Biochemist: The target is a phage portal protein from Bacillaceae, possibly only one domain of it, and the binder is a nanobody.
Target sequence: MDITFSSEDRKEVLKLPIVPPDLQWDRPNNNVTLETINGEIRLIGKKKLMSLSISSFFPNKEYNFARSNVRGRYAVGFFAKWKNSGKPIRMAITNDNRETLLSILVSIDNFNHGFDRAGDTTYTLDLTEYIKLKV
Starting nanobody sequence: QVQLQESGGGLVQPGGSLRLSCAASGSVSSIFMSGWYRQVPGKERELVATILRNGRTNFADSARGRFTISRGNAKNTVYLQMNNLKPEDTAVYYCWSFGRGPDPSYTWGQGTQVTVSS

Modelled complex:
């Protein structure tokens, strides 16, 4: 299973080198209300924004088991830029057959990072599903 | 917090075997990956083997086919079985674990010396 982040224009890409074997999802129910032109309100259903927390690391060396060679310096810059921009990024999850299991826009709620004594960049990345509103 | 305790190092002849153990205690439910590094003085550390919570394992090329990594049934102990040991395997072996949390980091043991006589 691979997790790939990209800018909306797909010019900046980050594939996670170390993917946790289980992901902790949270998708509680939520009411969604749309207002029509004449002020009518319609309850469309119960859906809450999905959230996800990823804790892992970026190796400081190339390893044959890593899914990419992304290093911590690039990753820190990538997530800091997009968190500070307020713009969403795309998260894609693919299986080993390159089939897309999930492709959604997300906002970055938190990116906490540090170094361990082996020089790897450790992190926790908190994400929330981003839904663009139609005008 | 997680604490790690290594054991099983020692002196062995070339071609011999050793089994290293790493017992984890504390907040062990957060751990999703464990493994072993080794370090020879004056050289960079080398990742030897990894094991994920789901049981998937990986090995450095230098260890592949000679070493195995496993988890005990209690799931808080990780083992490195080292067979057909060579003088080049002489190093300090460090157990480590990586866990989820708001401030994620490796937890490292103090290391256990493995010496393969030349």
């Amino acid at each position: 299973m691979d997790i790939t982040f990209s800018s909306e224009d797909r010019k900046e890409v980050l594939k996670l080198p170390i993917v946790p074997p289980d992901l902790q999802w949270d998708r509680p129910n939520n009411n969604v209300t749309l207002e029509t032109i004449n002020g009518e309100i319609r309850l469309i259903g119960k859906k809450k924004l999905m959230s996800l927390s990823i804790s892992s690391f970026f190796p400081n060396k190339e390893y044959n088991f890593a899914r990419s060679n992304v290093r911590g310096r690039y990753a820190v810059g990538f997530f800091a830029k997009w968190k500070n921009s307020g713009k969403p990024i795309r998260m894609a999850i693919t299986n080993d057959n390159r089939e897309t299991l999930l492709s959604i826009l997300v906002s970055i709620d938190n990116f906490n990072h540090g170094f361990d004594r082996a020089g790897d960049t450790t992190y926790t990345l908190d994400l929330t599903e981003y839904i663009k509103l139609k005008v | 917090q997680v604490q790690l305790q290594e054991s099983g190092g020692g002196l062995v002849q070339p071609g011999g075997s050793l089994r290293l153990s790493c017992a984890a205690s504390g907040s062990v439910s957060s751990i999703f990956m464990s493994g072993w590094y080794r370090q020879v003085p004056g050289k960079e550390r080398e990742l030897v083997a990894t094991i994920l919570r789901n049981g998937r394992t990986n090995f450095a090329d230098s260890a592949r086919g000679r070493f195995t990594i496993s988890r005990g049934n209690a799931k808080n102990t990780v083992y490195l079985q080292m067979n057909n040991l060579k003088p080049e395997d002489t190093a300090v072996y460090y157990c480590w674990s990586f866990g989820r949390g708001p401030d994620p980091s490796y937890t490292w043991g103090q290391g256990t010396q493995v010496t393969v006589s030349s």
Every structure and every outcome here is computed, with binding effects judged from modelled complexes rather than measured, so whether any of these designs really binds is unknown.

Biochemist: Take Tyr106Lys first, in CDR3, counting residues straight along each chain. In the starting design, Tyr106 lies against target Phe57, Asp116 and Asp120 and hydrogen-bonds to Asp120. What does lysine do?

Structural biologist: Predicted affinity rises sharply, and this variant becomes the reference. Lys106 keeps its contact with target Phe57 and Asp116 and forms salt bridges with both Asp116 and Asp120. The likely reason is charge: a positive side chain suits this acidic pair better than a neutral one. The gain comes despite losses elsewhere, including the salt bridge from the binder's Glu44 to target Lys61.

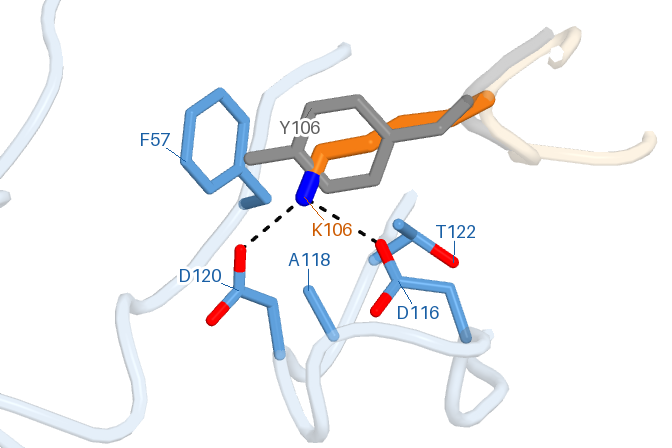
Close-up of Tyr106Lys, with the old side chain in gray, the new one in orange and target residues Phe57, Asp116, Ala118, Asp120 and Thr122 in blue. In every panel, a dashed line is a polar contact in that particular model; a bond that most other predictions lack is treated as absent in the text.

Biochemist: Next, Phe32Ile in CDR1. Phe32 now touches target Pro20, Pro21 and Ser55. What happens when the aromatic ring is replaced by a smaller aliphatic chain?

Structural biologist: The variant outperforms the reference in silico by a wide margin and replaces it. Ile32 itself touches less, keeping only target Pro21, but the neighbouring binder residue Met33 gains contacts with target Pro20 and Ser56. Perhaps the smaller side chain makes room for Met33.

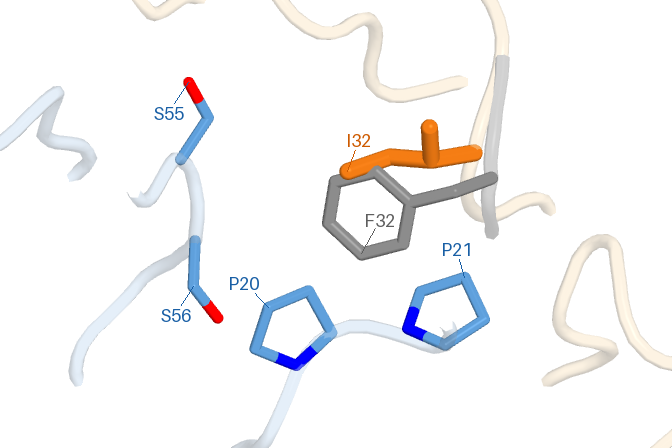
Close-up of Phe32Ile, with target residues Pro20, Pro21, Ser55 and Ser56 drawn.

Biochemist: Now Phe59Tyr, at the end of CDR2. Phe59 sits at the margin, only grazing target Asn64 and Phe65. Does an added hydroxyl matter?

Structural biologist: Predicted affinity is essentially unchanged, so the reference stands. Tyr59 still has only a marginal contact, now with target Phe65 alone. A side chain that does so little at the interface probably has little to lose.

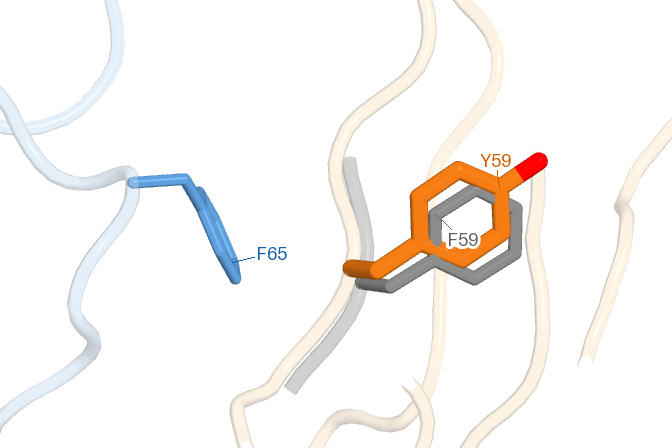
Close-up of Phe59Tyr, with target residue Phe65 drawn.

Biochemist: And Phe59Leu, which removes the ring from that same position?

Structural biologist: Again there is no real difference, and the reference is kept. The backbone of Leu59 picks up a hydrogen bond to target Asn64, yet the prediction doesn't reward it. The contacts don't explain why.

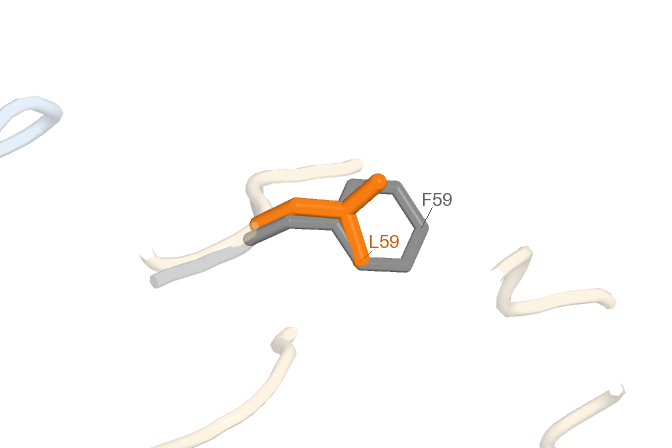
Close-up of Phe59Leu, where no target residue is close enough to be drawn.

Biochemist: Pro102Asp moves to CDR3. Pro102 meets the target through its backbone, which hydrogen-bonds to target Asn112. What does a negative side chain do there?

Structural biologist: It leaves predicted affinity about level, and the reference doesn't change. The backbone hydrogen bond to target Asn112 survives, and the new carboxylate makes no listed contact. Since the backbone does the work here, the side chain's identity may matter little.

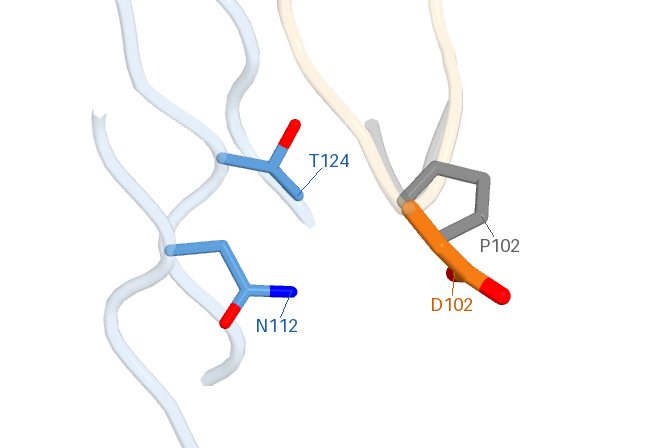
Close-up of Pro102Asp, with target residues Asn112 and Thr124 drawn.

Biochemist: Back in CDR1, Ile32Glu puts a charge where Ile32 rests against target Pro21. How does that fare?

Structural biologist: Predicted affinity falls, so Ile32 stays. Glu32 still touches target Pro21, but it also lies near target Asp22, and the salt bridge from the binder's Arg100 to Asp22 disappears. Repulsion between two negative charges is a plausible cause.

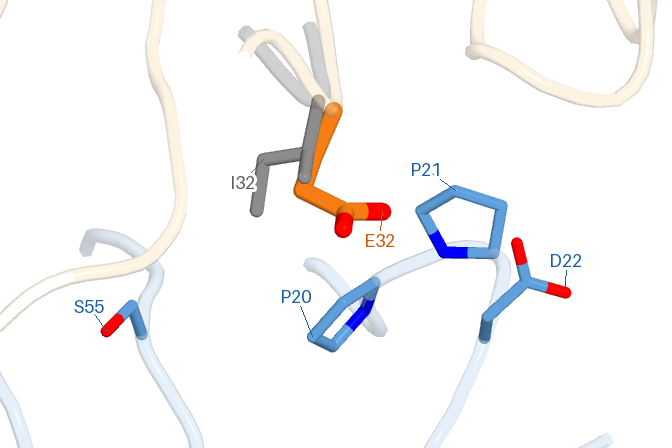
Close-up of Ile32Glu, with target residues Pro20, Pro21, Asp22 and Ser55 drawn.

Biochemist: Phe98Glu also introduces a negative charge, this time in CDR3. Phe98 lies against target Ser55, Ser56 and Thr122. Can glutamate take its place?

Structural biologist: This one underperforms in silico by a large margin, and the reference is retained. Glu98 hydrogen-bonds to the backbone of target Ser56 but loses the contacts with Ser55 and Thr122. Nearby, the binder's Met33 lets go of target Pro20, and Pro104 loses its contacts with Thr122 and Thr124. One hydrogen bond seems a poor exchange for a large hydrophobic side chain.

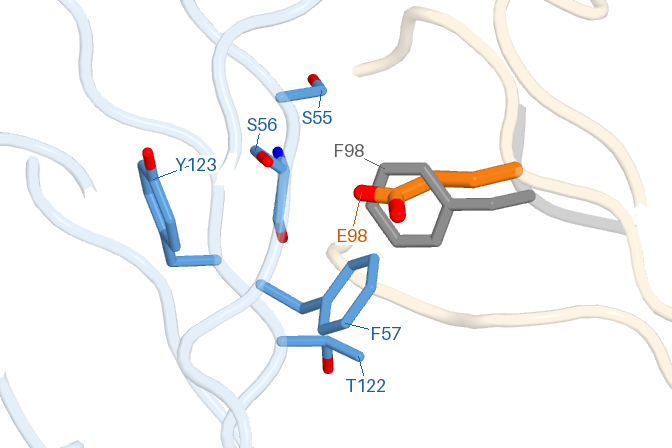
Close-up of Phe98Glu, with target residues Ser55, Ser56, Phe57, Thr122 and Tyr123 drawn.

Biochemist: Lys106Tyr puts the original tyrosine back, now with Ile32 in place. Lys106 currently bridges target Asp116 and Asp120. What is the result?

Structural biologist: Predicted affinity is far lower, and Lys106 remains. The model doesn't settle on a trustworthy placement for this variant, so its contacts can't be compared. The drop does agree with the earlier gain from lysine, and losing the positive charge beside two aspartates is the likeliest reason.

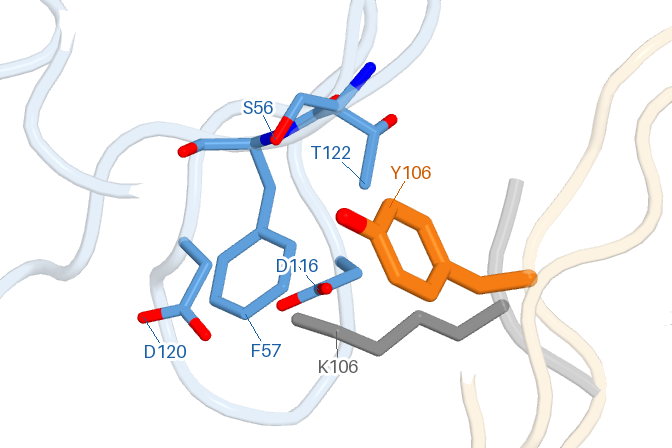
Close-up of Lys106Tyr, laid onto the earlier design's pose, with target residues Ser56, Phe57, Asp116, Asp120 and Thr122 drawn.

Biochemist: Ile32Val is much gentler, trimming one carbon from the side chain that touches target Pro21. Is that tolerated?

Structural biologist: Not fully: predicted affinity is lower, and the reference holds. Val32 keeps the contact with target Pro21, but the binder's Met33 loses its contact with target Phe57. Valine may be slightly too small to support this arrangement.

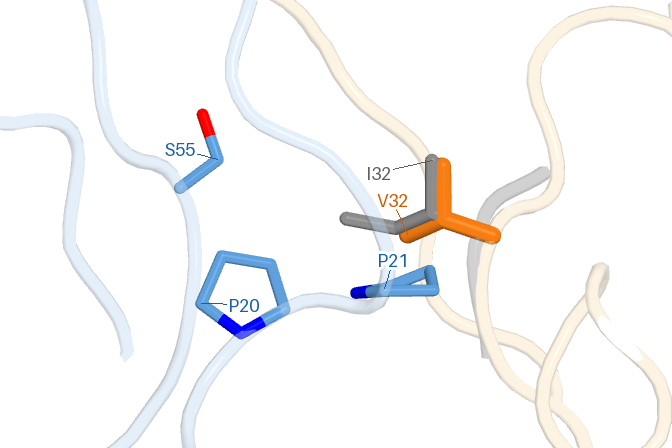
Close-up of Ile32Val, with target residues Pro20, Pro21 and Ser55 drawn.

Biochemist: Phe98Trp keeps position 98 aromatic but makes it bulkier. Does the extra surface help against target Ser55, Ser56 and Thr122?

Structural biologist: Predicted affinity falls steeply, leaving Phe98 in place. Trp98 reaches target Ile18 and Phe57 and keeps Ser56, but gives up Ser55 and Thr122. Around it, the binder's Met33 loses target Pro20 and Ser56, and Asn54 loses Pro21. The larger ring system probably displaces its neighbours.

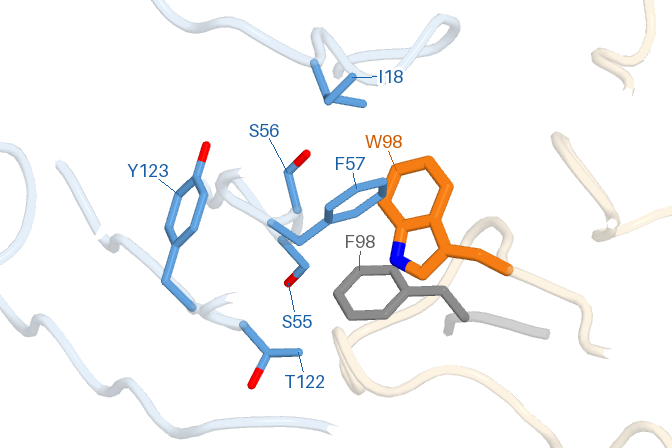
Close-up of Phe98Trp, with target residues Ile18, Ser55, Ser56, Phe57, Thr122 and Tyr123 drawn.

Biochemist: Gly99Ala is next door in CDR3. Gly99 makes only a marginal contact with target Ser55. Does a methyl group change anything?

Structural biologist: Hardly; the two designs come out about even, and the reference carries on. Ala99 has no lasting contact with the target, and so small a change at so slight a contact would be expected to count for little.

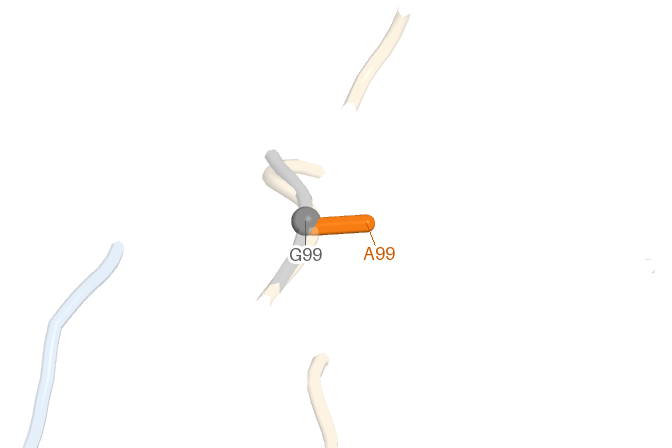
Close-up of Gly99Ala, where no target residue is close enough to be drawn.

Biochemist: Leu52Tyr, in CDR2, swaps an aliphatic side chain resting on target Pro21 for an aromatic one. What follows?

Structural biologist: Predicted affinity is higher, a clear gain though not a dramatic one, and this variant becomes the reference. Tyr52 keeps target Pro21 and adds Ile18, while the binder's Arg56 gains a hydrogen bond to the backbone of target Val19. The longer aromatic side chain probably helps by covering more of this hydrophobic patch.

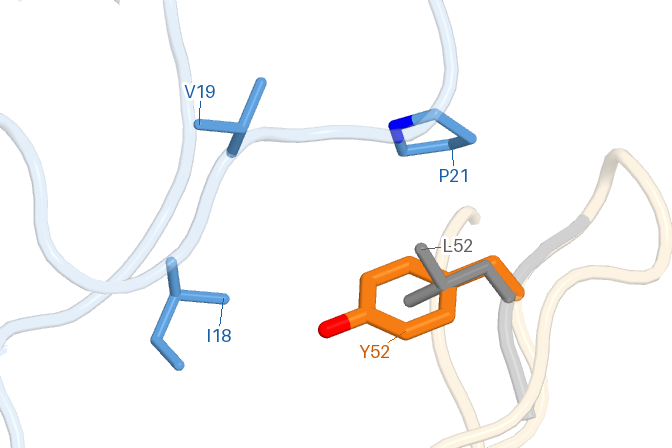
Close-up of Leu52Tyr, with target residues Ile18, Val19 and Pro21 drawn.

Biochemist: With Tyr52 in place, consider Pro102Ser, a small polar residue where the backbone bonds to target Asn112.

Structural biologist: Predicted affinity barely moves, so Pro102 is kept. Ser102 preserves the backbone hydrogen bond to target Asn112, just as aspartate did, which again suggests that the side chain matters little.

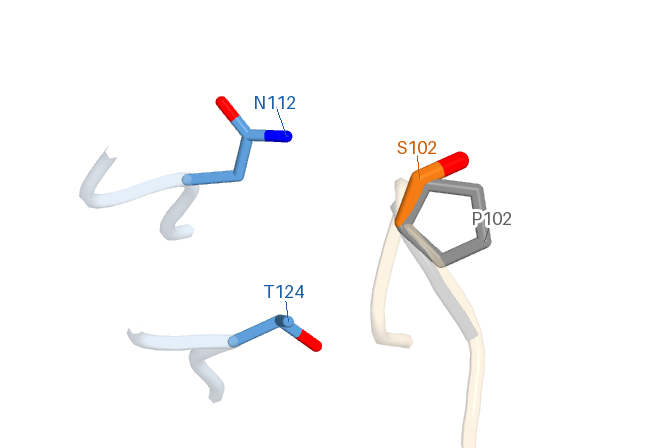
Close-up of Pro102Ser, with target residues Asn112 and Thr124 drawn.

Biochemist: Does Phe59Tyr behave differently against this newer reference?

Structural biologist: No, it again ranks level, and the reference is unchanged. Both Phe59 and Tyr59 only skim target Asn64 and Phe65, consistent with a position at the edge of the interface.

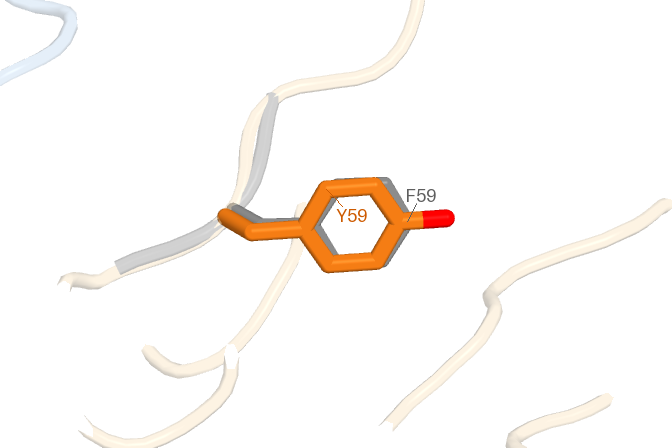
Close-up of Phe59Tyr on the newer reference, where no target residue is close enough to be drawn.

Biochemist: Met33Leu, in CDR1, trades one hydrophobic side chain for another. Met33 touches target Ile18, Pro20, Ser56 and Phe57. Is leucine equivalent?

Structural biologist: Far from it: predicted affinity drops heavily, and Met33 stays. Leu33 keeps only faint contact with target Ile18 and Phe57. The binder's Tyr52 loses Ile18, and the hydrogen bonds from Asn54 and Arg56 to the target's backbone vanish. Leucine's shorter reach is a likely cause.

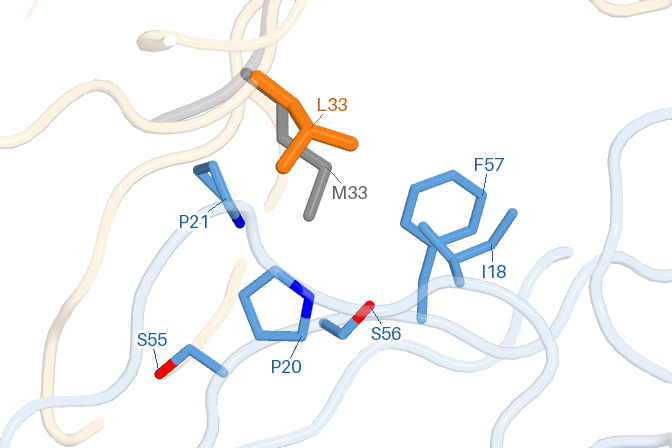
Close-up of Met33Leu, with target residues Ile18, Pro20, Pro21, Ser55, Ser56 and Phe57 drawn.

Biochemist: Which design ends up best overall?

Structural biologist: The one carrying Phe32Ile/Leu52Tyr/Tyr106Lys, whose predicted affinity is far higher than the starting design's.
Best design sequence: QVQLQESGGGLVQPGGSLRLSCAASGSVSSIIMSGWYRQVPGKERELVATIYRNGRTNFADSARGRFTISRGNAKNTVYLQMNNLKPEDTAVYYCWSFGRGPDPSKTWGQGTQVTVSS

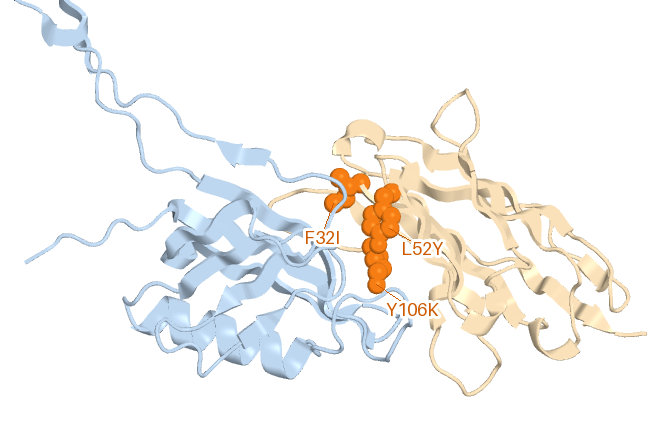
The whole final complex, with the target in pale blue, the binder in pale orange and the side chains that differ from the start as orange spheres.

Biochemist: So what does this target want from a binder?

Structural biologist: The predictions favor a positive side chain at position 106, facing target Asp116 and Asp120; tyrosine ranks far lower there in both comparisons. Around target Ile18, Pro20, Pro21 and Phe57 they favor closely fitted hydrophobic residues: isoleucine at 32, methionine at 33 and tyrosine at 52. Position 98 wants phenylalanine, since both glutamate and the bulkier tryptophan cost a great deal.

Biochemist: And what should be avoided, or left free?

Structural biologist: Avoid negative charge at 32, near target Asp22, and at 98. Don't assume that similar hydrophobic residues are interchangeable, because valine at 32 and leucine at 33 both rank lower. Positions 59, 99 and 102 tolerate the few changes tried, so they could be varied for other purposes. Arg53 and Arg100 both form modelled salt bridges with target Asp22 in the final design; neither was varied, so keeping them is sensible but untested.